An arginine juts from a loop of a cold shock domain-containing protein from Achromobacter, offering a positive charge and a long side chain to pack against. Small, flexible residues follow it in the loop, and aromatic rings lie on the neighboring strands. This is the site that an antibody Fv is designed to recognize.

The target sequence is: MIIGTVKFVARSGLFGMISRDDRLPKVYVSLQELQRAGGKALRKGQRFGFELSTPKTEARPQAVNLFFLEEGGK

The starting antibody is: VH: EVQLVESGAEVVKPGASVKMSCKASGYTFTDYDMHWIKQTPGQGLEWIGAISPFFGVSSYTQKFKVKATLTSDKSSSTAYMQLSSLTSEDSAVYFCARQHWEEDISMDYWGQGTSVTVSS VL: DIVMTQSPASLTVSLGQRATISCRASKSLGGDLSKHVHWYQQRPGQPPKLLIYLVSKLASGVPARFNGSGSGTDFTLNIHPVEEEDAATYYCQHDYGTSVTFGSGTKLEIK

Predicted structure:
Amino acid sequence: MIIGTVKFVARSGLFGMISRDDRLPKVYVSLQELQRAGGKALRKGQRFGFELSTPKTEARPQAVNLFFLEEGGK
Amino acid sequence: EVQLVESGAEVVKPGASVKMSCKASGYTFTDYDMHWIKQTPGQGLEWIGAISPFFGVSSYTQKFKVKATLTSDKSSSTAYMQLSSLTSEDSAVYFCARQHWEEDISMDYWGQGTSVTVSS
Amino acid sequence: DIVMTQSPASLTVSLGQRATISCRASKSLGGDLSKHVHWYQQRPGQPPKLLIYLVSKLASGVPARFNGSGSGTDFTLNIHPVEEEDAATYYCQHDYGTSVTFGSGTKLEIK
């Protein structure tokens, strides 16, 4: 399980980028994944535990199976 | 030169569906999200929703969640909107407009609009 | 959701004079929300064109006679001096994430 913090949210609110606590490269997260975990909107500073998507020939893994950290996930 | 070129006018029967397109050129298609806006005469501008072509993720206003479906094709730099179960209330001009991921500029380029007329 | 209420619905201004268009948010916009008010110009038969973004910043190619200002609930577009090509409908907009709303529009006519 990987932990990270949302550091960027697109102007449209449709996706963001998570900075990982393990200092590996940032990963993208979609609004759809946040909503699947019970959230309403992506916000900078949100903290999640997550897994990485299975990469395809596409270059970019994404954060999936999000869960909010308790007090630290606000 | 940035351009958004929308598909031509549609005249359709009630109950039908229509799929319109918005072809982008002059910029990196996947660096921008695409918005769709409805304009009725005298009613002004109404936001329908947006799609991120890079992620294939979309969001809609509640009013349009059933009415509209947004898709995109990265290989042709084209965004699509399908409207279903058309009624006379869907007769309008529909615009696409781009918005950059990070820049503080809002919708800086718009398509020319697609006119949809629903008549029996 | 934020409702943006524009006034007046229409106005007629003599060439060379000042046009003032108001946009009021349904609740006070503070913090990060306060800067996401934009203005668009739509000439007859054309799509809207971005005029001002982030309350007061001129979009590329927009002449300095356009001026945006405001905070909280009250935002203003000023056009001075008004020129013939300014005959159009003007819309304010608030956008924040997936929340996008436009004002009802103000039609400007030139005498």

Antibody residues carry H: for the heavy chain or L: for the light chain, and target residues have no prefix. Numbering runs sequentially along each chain. Every structure and binding outcome here comes from computation, not experiment.

In the starting model, that arginine, Arg11, meets CDR-H3 and CDR-L1. Its neighbor Ser12 hydrogen-bonds to CDR-H1 and CDR-L3, while CDR-H2 covers Leu14, Phe15 and Tyr28. Each variant makes one mutation in the baseline, the best design so far, and is compared with it.

## H:Glu102→Pro

What does a proline do in place of H:Glu102 in CDR-H3? It makes the antibody less likely to bind, by the model. The glutamate rests against Phe8, whereas the variant cannot be placed on the target with confidence. Proline restricts the backbone and may distort the loop, though no reliable structure is available to show it.

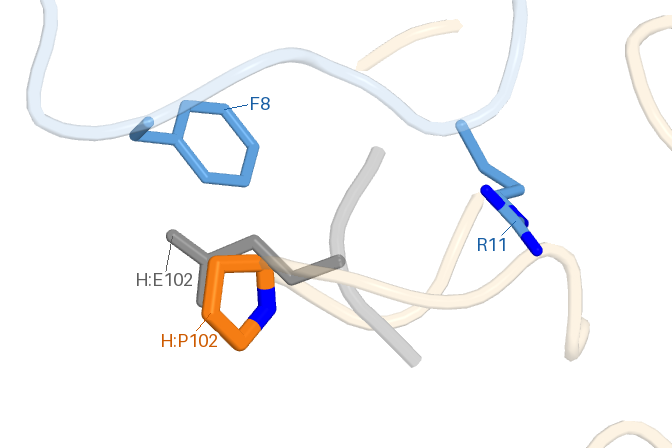
H:Glu102→Pro is shown near Phe8 and Arg11, with the old side chain in gray, the new one in orange and target residues in blue. Only one of the repeated predictions is pictured each time, with dashes for its possible hydrogen bonds; a bond that most other predictions lack is treated as absent in the text.

## L:Gly97→Tyr

How does CDR-L3 respond when L:Gly97 becomes tyrosine? The model finds this variant more likely to bind, and it becomes the baseline. Glycine only grazes Arg11, Ser12 and Gly13. Tyrosine lies against Val9, Ala10, Arg11 and Gly13, and the adjacent L:Thr98 gains contact with Gly13. The broad ring probably fills space along the target loop that glycine leaves empty.

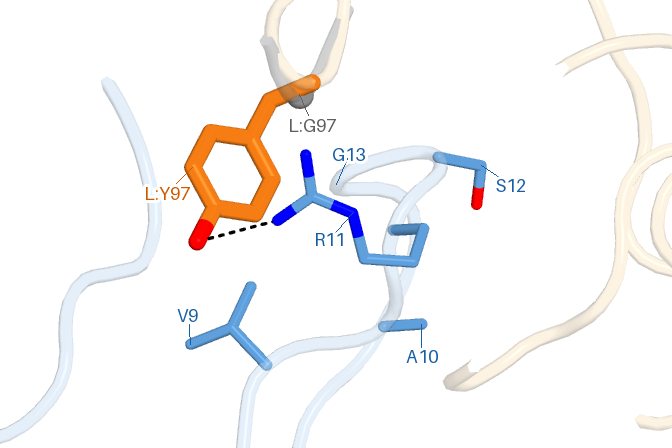
L:Gly97→Tyr is shown beside the target stretch from Val9 to Gly13.

## L:His36→Glu

What if L:His36 in CDR-L1 becomes a negatively charged glutamate? Predicted binding is far less likely. Histidine hydrogen-bonds to Arg11, and glutamate turns that into a salt bridge, which sounds attractive. But H:Gln99 loses its packing against Arg11 and L:Tyr97 loses Ala10, even as H:Phe55 and H:Glu103 gain contacts. Arg11 already pairs with H:Asp104, so another acid may crowd negative charge around it.

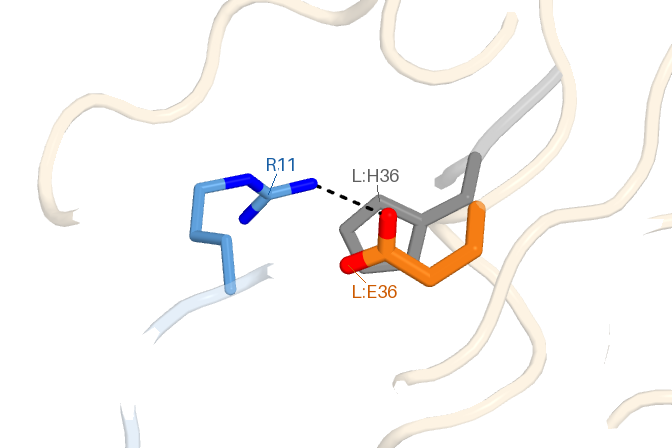
L:His36→Glu is shown with Arg11.

## H:His100→Gly

Does it matter if H:His100 in CDR-H3 is reduced to glycine? By the model, the variant is much less likely to bind. The histidine makes only glancing contact with Arg11, yet without it no dependable complex emerges. Direct contacts do not explain this. Glycine may leave the loop too flexible to present its other side chains.

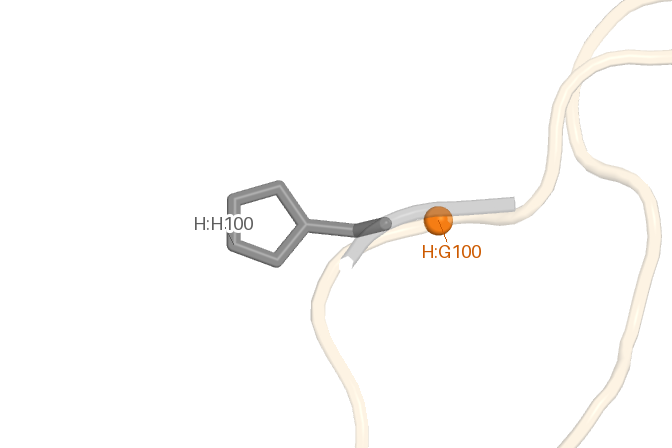
H:His100→Gly is laid onto the baseline's pose, with no target residue near enough to draw.

## L:Thr98→Arg

What comes of replacing L:Thr98 in CDR-L3 with arginine? The modelled chance of binding falls sharply. Threonine sits against Gly13, while arginine reaches out to Leu31 and hydrogen-bonds to the Lys40 backbone. Other contacts appear too, but L:His36 loses its hydrogen bond to Arg11. The long side chain may gain distant partners at the expense of the fit around the target loop.

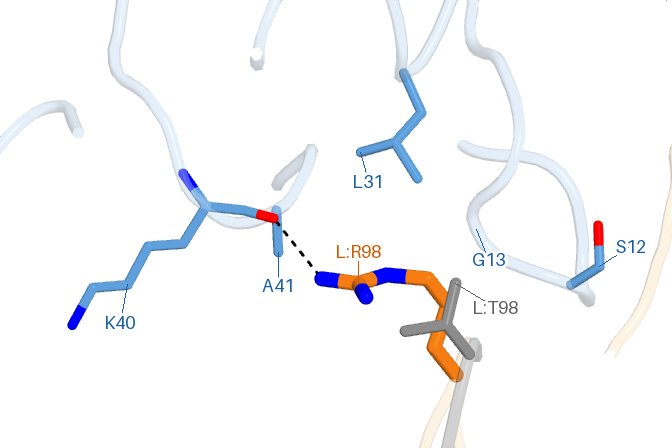
L:Thr98→Arg appears with Ser12, Gly13, Leu31, Lys40 and Ala41.

## H:Asp33→Ile

How does a hydrophobic isoleucine fare in place of H:Asp33 in CDR-H1? It leaves the design far less likely to bind, according to the model. Aspartate hydrogen-bonds to Ser12 and nestles against Ser12 and Leu14. The variant's position on the target is uncertain, but an isoleucine side chain cannot make that hydrogen bond, a plausible reason for the loss.

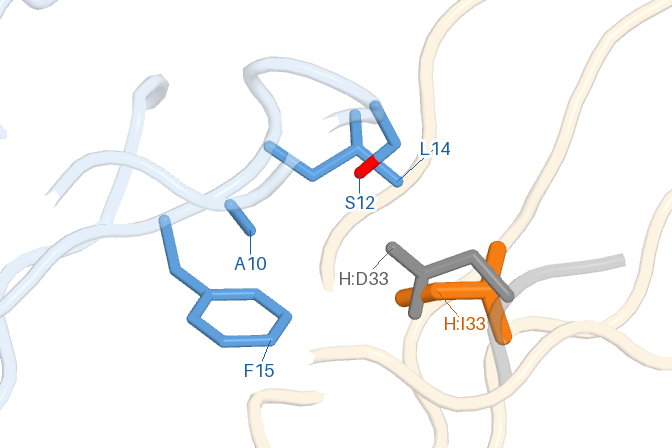
H:Asp33→Ile is drawn among Ala10, Ser12, Leu14 and Phe15.

## H:Phe54→Leu

What happens when H:Phe54 in CDR-H2 gives way to leucine? Binding becomes more likely in the model, and the mutation joins L:Tyr97 in the baseline. Phenylalanine presses against Tyr28, while leucine just brushes Phe15. H:Asp33 also loses Leu14, and H:Phe55 loses Gln62. These contacts do not account for the gain, although a smaller side chain might ease crowding among the aromatic rings.

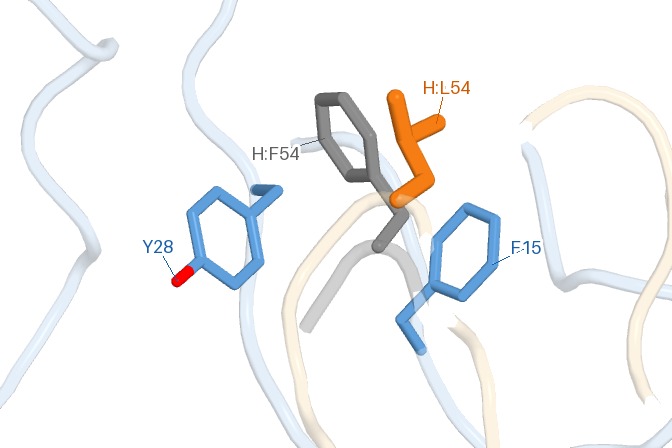
H:Phe54→Leu is shown next to Phe15 and Tyr28.

## L:His36→Asn

Can a neutral asparagine stand in for L:His36 in CDR-L1? The model rates this variant less likely to bind. The hydrogen bond to Arg11 fades to a faint touch, L:Tyr97 loses its packing with Ala10 and Arg11, and L:Thr98 loses Gly13. Since both glutamate and asparagine fall short, histidine's shape and reach seem to matter beyond polarity alone.

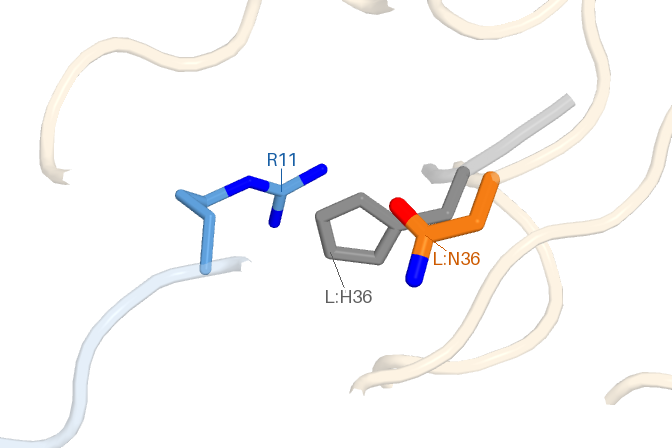
L:His36→Asn is drawn beside Arg11.

## H:Ser59→Asp

What is the effect of aspartate in place of H:Ser59 in CDR-H2? The computed likelihood of binding drops steeply. Serine scarcely reaches Leu14 and Leu31. Aspartate does pack against Leu31, while H:Val57 loses Leu14. The new contact may itself be costly, because a charged group gives up water and gets no polar partner from leucine in return.

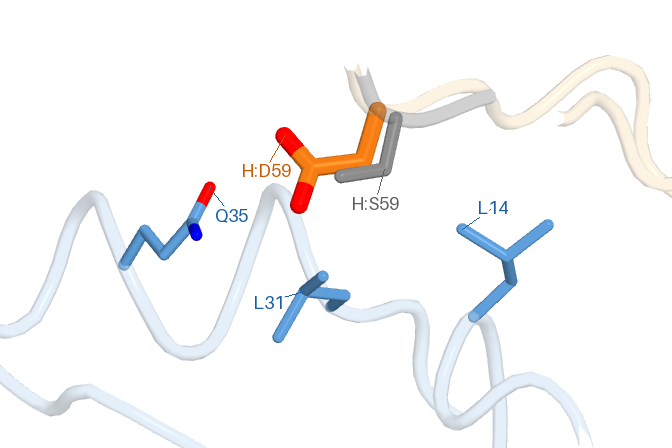
H:Ser59→Asp appears with Leu14, Leu31 and Gln35.

## H:Ala50→Gly

Does anything change when H:Ala50 in CDR-H2 sheds its methyl group to become glycine? The variant is less likely to bind, by the model. Both residues only skim Leu14, and H:Asp33 even regains contact with that leucine, so the contacts offer no clear explanation. Alanine may help steady the base of the antibody loop.

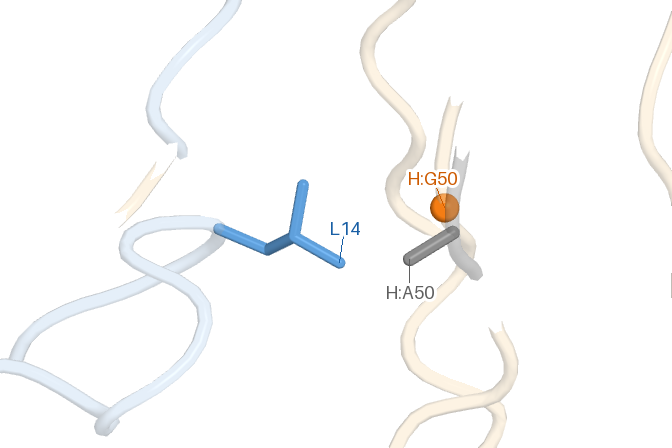
H:Ala50→Gly is shown near Leu14.

## H:Phe55→Leu

With leucine now beside it in CDR-H2, what if H:Phe55 also becomes leucine? The model judges binding more likely, and this variant is the new baseline. Leucine keeps the ring's contacts with Phe15 and Tyr28 and adds Ser30. H:Leu54 now settles against Phe15 and Tyr28 as well, and H:Asp33 picks up Leu14 as H:Val57 lets go of it. The paired leucines appear to fit this aromatic surface more closely than the bulkier ring allows.

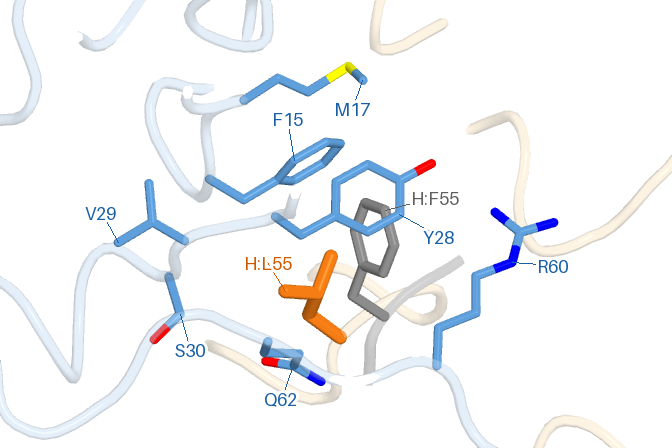
H:Phe55→Leu is drawn with nearby target residues including Phe15, Tyr28, Ser30 and Gln62.

## H:Val57→Leu

How does another leucine in CDR-H2 do, this time replacing H:Val57? It makes the design much less likely to bind in the model. Valine touches Ser30 and Gln32, but leucine retains only Ser30. H:Leu55 also loses Ser30, and H:Asp33 loses Leu14. The longer side chain probably nudges the loop out of a fit that compact valine permits.

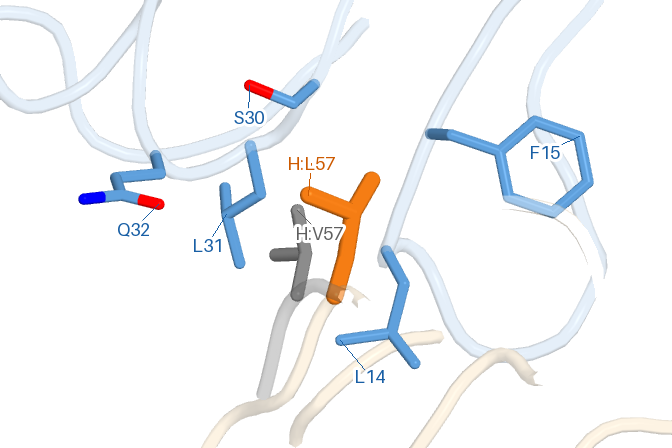
H:Val57→Leu appears with Leu14, Phe15, Ser30, Leu31 and Gln32.

## H:Asp104→Gly

What follows from swapping H:Asp104 in CDR-H3 for glycine? Binding is predicted to be far less likely. Aspartate forms a salt bridge with Arg11, and the variant has no trustworthy bound structure. Losing that charge pair is the obvious suspect, though added backbone flexibility could contribute.

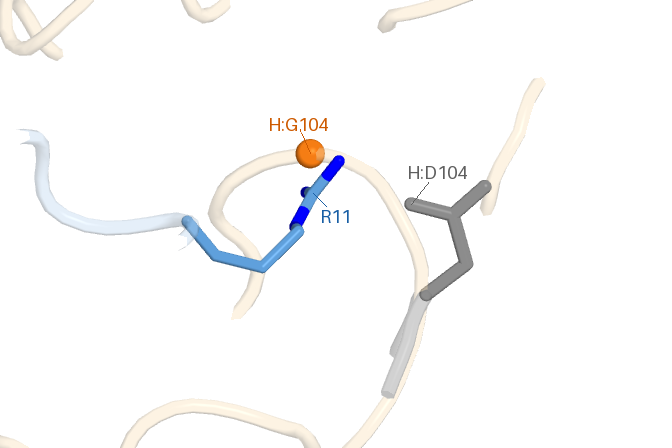
H:Asp104→Gly is overlaid on the baseline's pose, with Arg11 drawn.

## L:Thr98→Pro

How does proline compare with L:Thr98 in CDR-L3? The variant comes out less likely to bind, by the model. Threonine packs against Gly13 and shares a backbone hydrogen bond with Ser12, while proline makes only marginal contact with Arg43. L:Tyr97 gains a backbone hydrogen bond to Arg43 but loses Val9 and Ala10. Proline is rigid and lacks a backbone NH, and like arginine here, it seems to upset the match between CDR-L3 and the target loop.

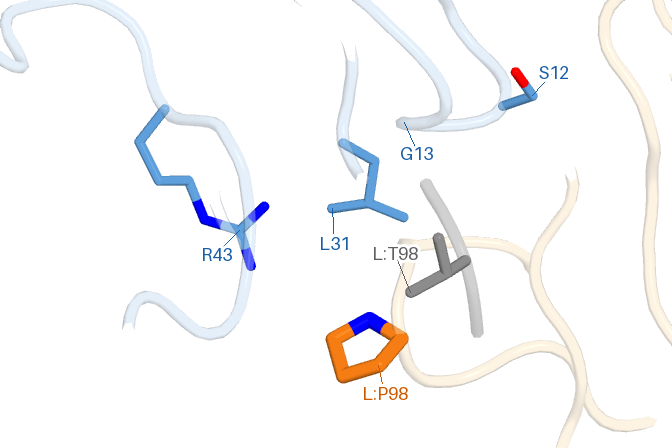
L:Thr98→Pro is shown with Ser12, Gly13, Leu31 and Arg43.

## H:Trp101→His

What if H:Trp101 in CDR-H3 is exchanged for the smaller ring of histidine? The model makes binding far less likely. Tryptophan spans Phe8 and Phe15 while its backbone hydrogen-bonds to that of Arg11. With histidine, the prediction settles on no convincing arrangement. A smaller, more polar ring presumably cannot cover the same hydrophobic patch.

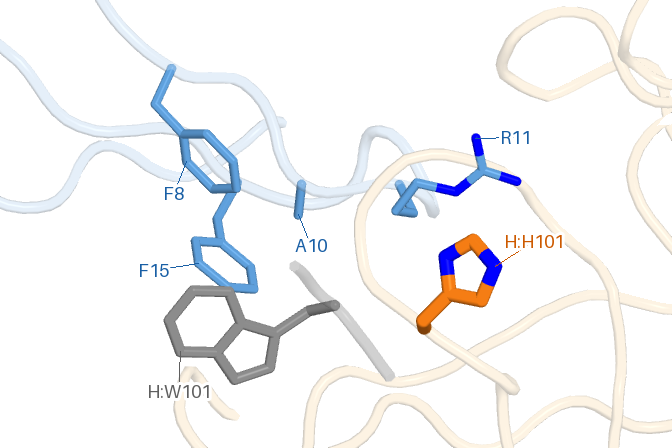
H:Trp101→His is drawn among Phe8, Ala10, Arg11 and Phe15.

## H:Leu55→Ile

Does branching matter when H:Leu55 in CDR-H2 becomes isoleucine? The variant is about as likely to bind, by the model, and the baseline keeps leucine. Isoleucine holds Phe15 and Tyr28 but gives up Ser30, while H:Val57 regains Leu14. This position seems to accept either shape of medium-sized aliphatic side chain.

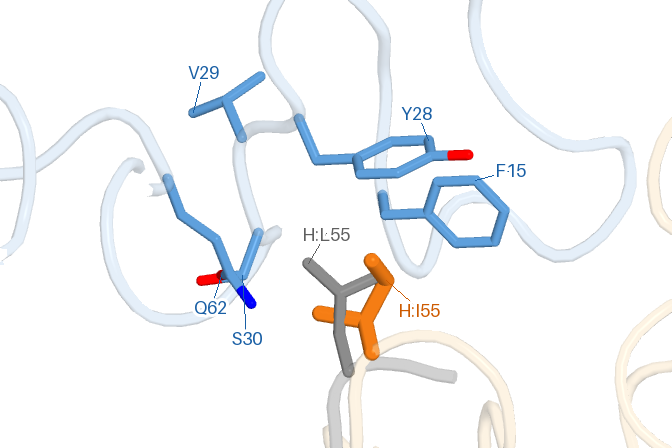
H:Leu55→Ile appears with Phe15, Tyr28, Val29, Ser30 and Gln62.

## L:His38→Trp

What does tryptophan bring in place of L:His38 in CDR-L1? The resulting antibody is much less likely to bind, according to the model. Neither residue makes a consistent contact with the target, yet H:Asp33 loses Leu14 and L:Tyr97 loses Ala10. The effect looks indirect, perhaps because the larger ring displaces neighboring antibody loops.

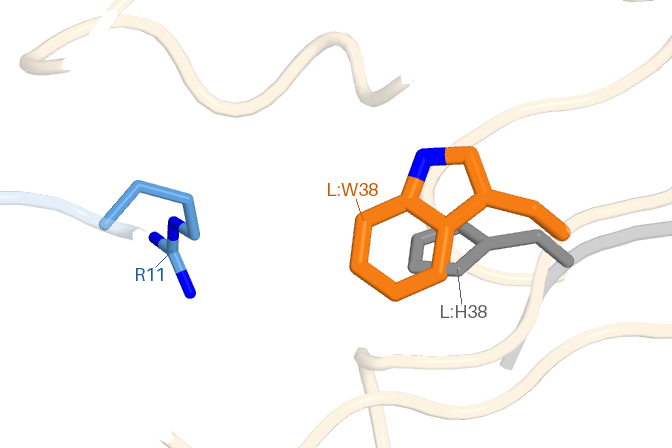
L:His38→Trp is shown with Arg11.

## What this target wants

The best design carries L:Gly97→Tyr, H:Phe54→Leu and H:Phe55→Leu. By the model it is far more likely to bind than the starting antibody, and its interface is predicted with confidence.

Its sequence is: VH: EVQLVESGAEVVKPGASVKMSCKASGYTFTDYDMHWIKQTPGQGLEWIGAISPLLGVSSYTQKFKVKATLTSDKSSSTAYMQLSSLTSEDSAVYFCARQHWEEDISMDYWGQGTSVTVSS VL: DIVMTQSPASLTVSLGQRATISCRASKSLGGDLSKHVHWYQQRPGQPPKLLIYLVSKLASGVPARFNGSGSGTDFTLNIHPVEEEDAATYYCQHDYYTSVTFGSGTKLEIK

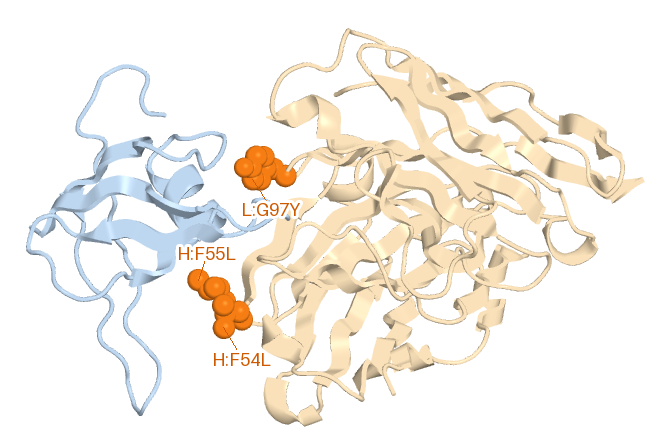
The final complex is shown with the target in pale blue, the antibody in pale orange and the side chains that differ from the start as orange spheres.

The predictions favor a carefully shaped polar pocket for Arg11. In the best design, H:Asp104 and L:Asp95 supply salt bridges, L:His36 a hydrogen bond and H:Gln99 packing, though L:Asp95 and H:Gln99 are untested by mutation. Along the same target loop, they favor a broad ring at L:Tyr97, a small hydrogen-bond acceptor at H:Asp33 facing Ser12, and L:Thr98 with its backbone paired to that serine.

On the aromatic strands, the preference is for hydrophobic side chains of fitting size: a large tryptophan at H:101 across Phe8 and Phe15, and leucine at H:54 with leucine or isoleucine at H:55 against Phe15 and Tyr28. Compact H:Val57 suits the edge by Ser30 and Gln32.

The model disfavors new acids at L:36 and H:59, glycine at H:50, H:100 and H:104, proline at H:102 and L:98, and the bulkier residues tried at L:38, L:98 and H:57. A new contact, even a salt bridge, does not guarantee better predicted binding, and residues that hardly meet the target can still matter, probably by holding their neighbors in place.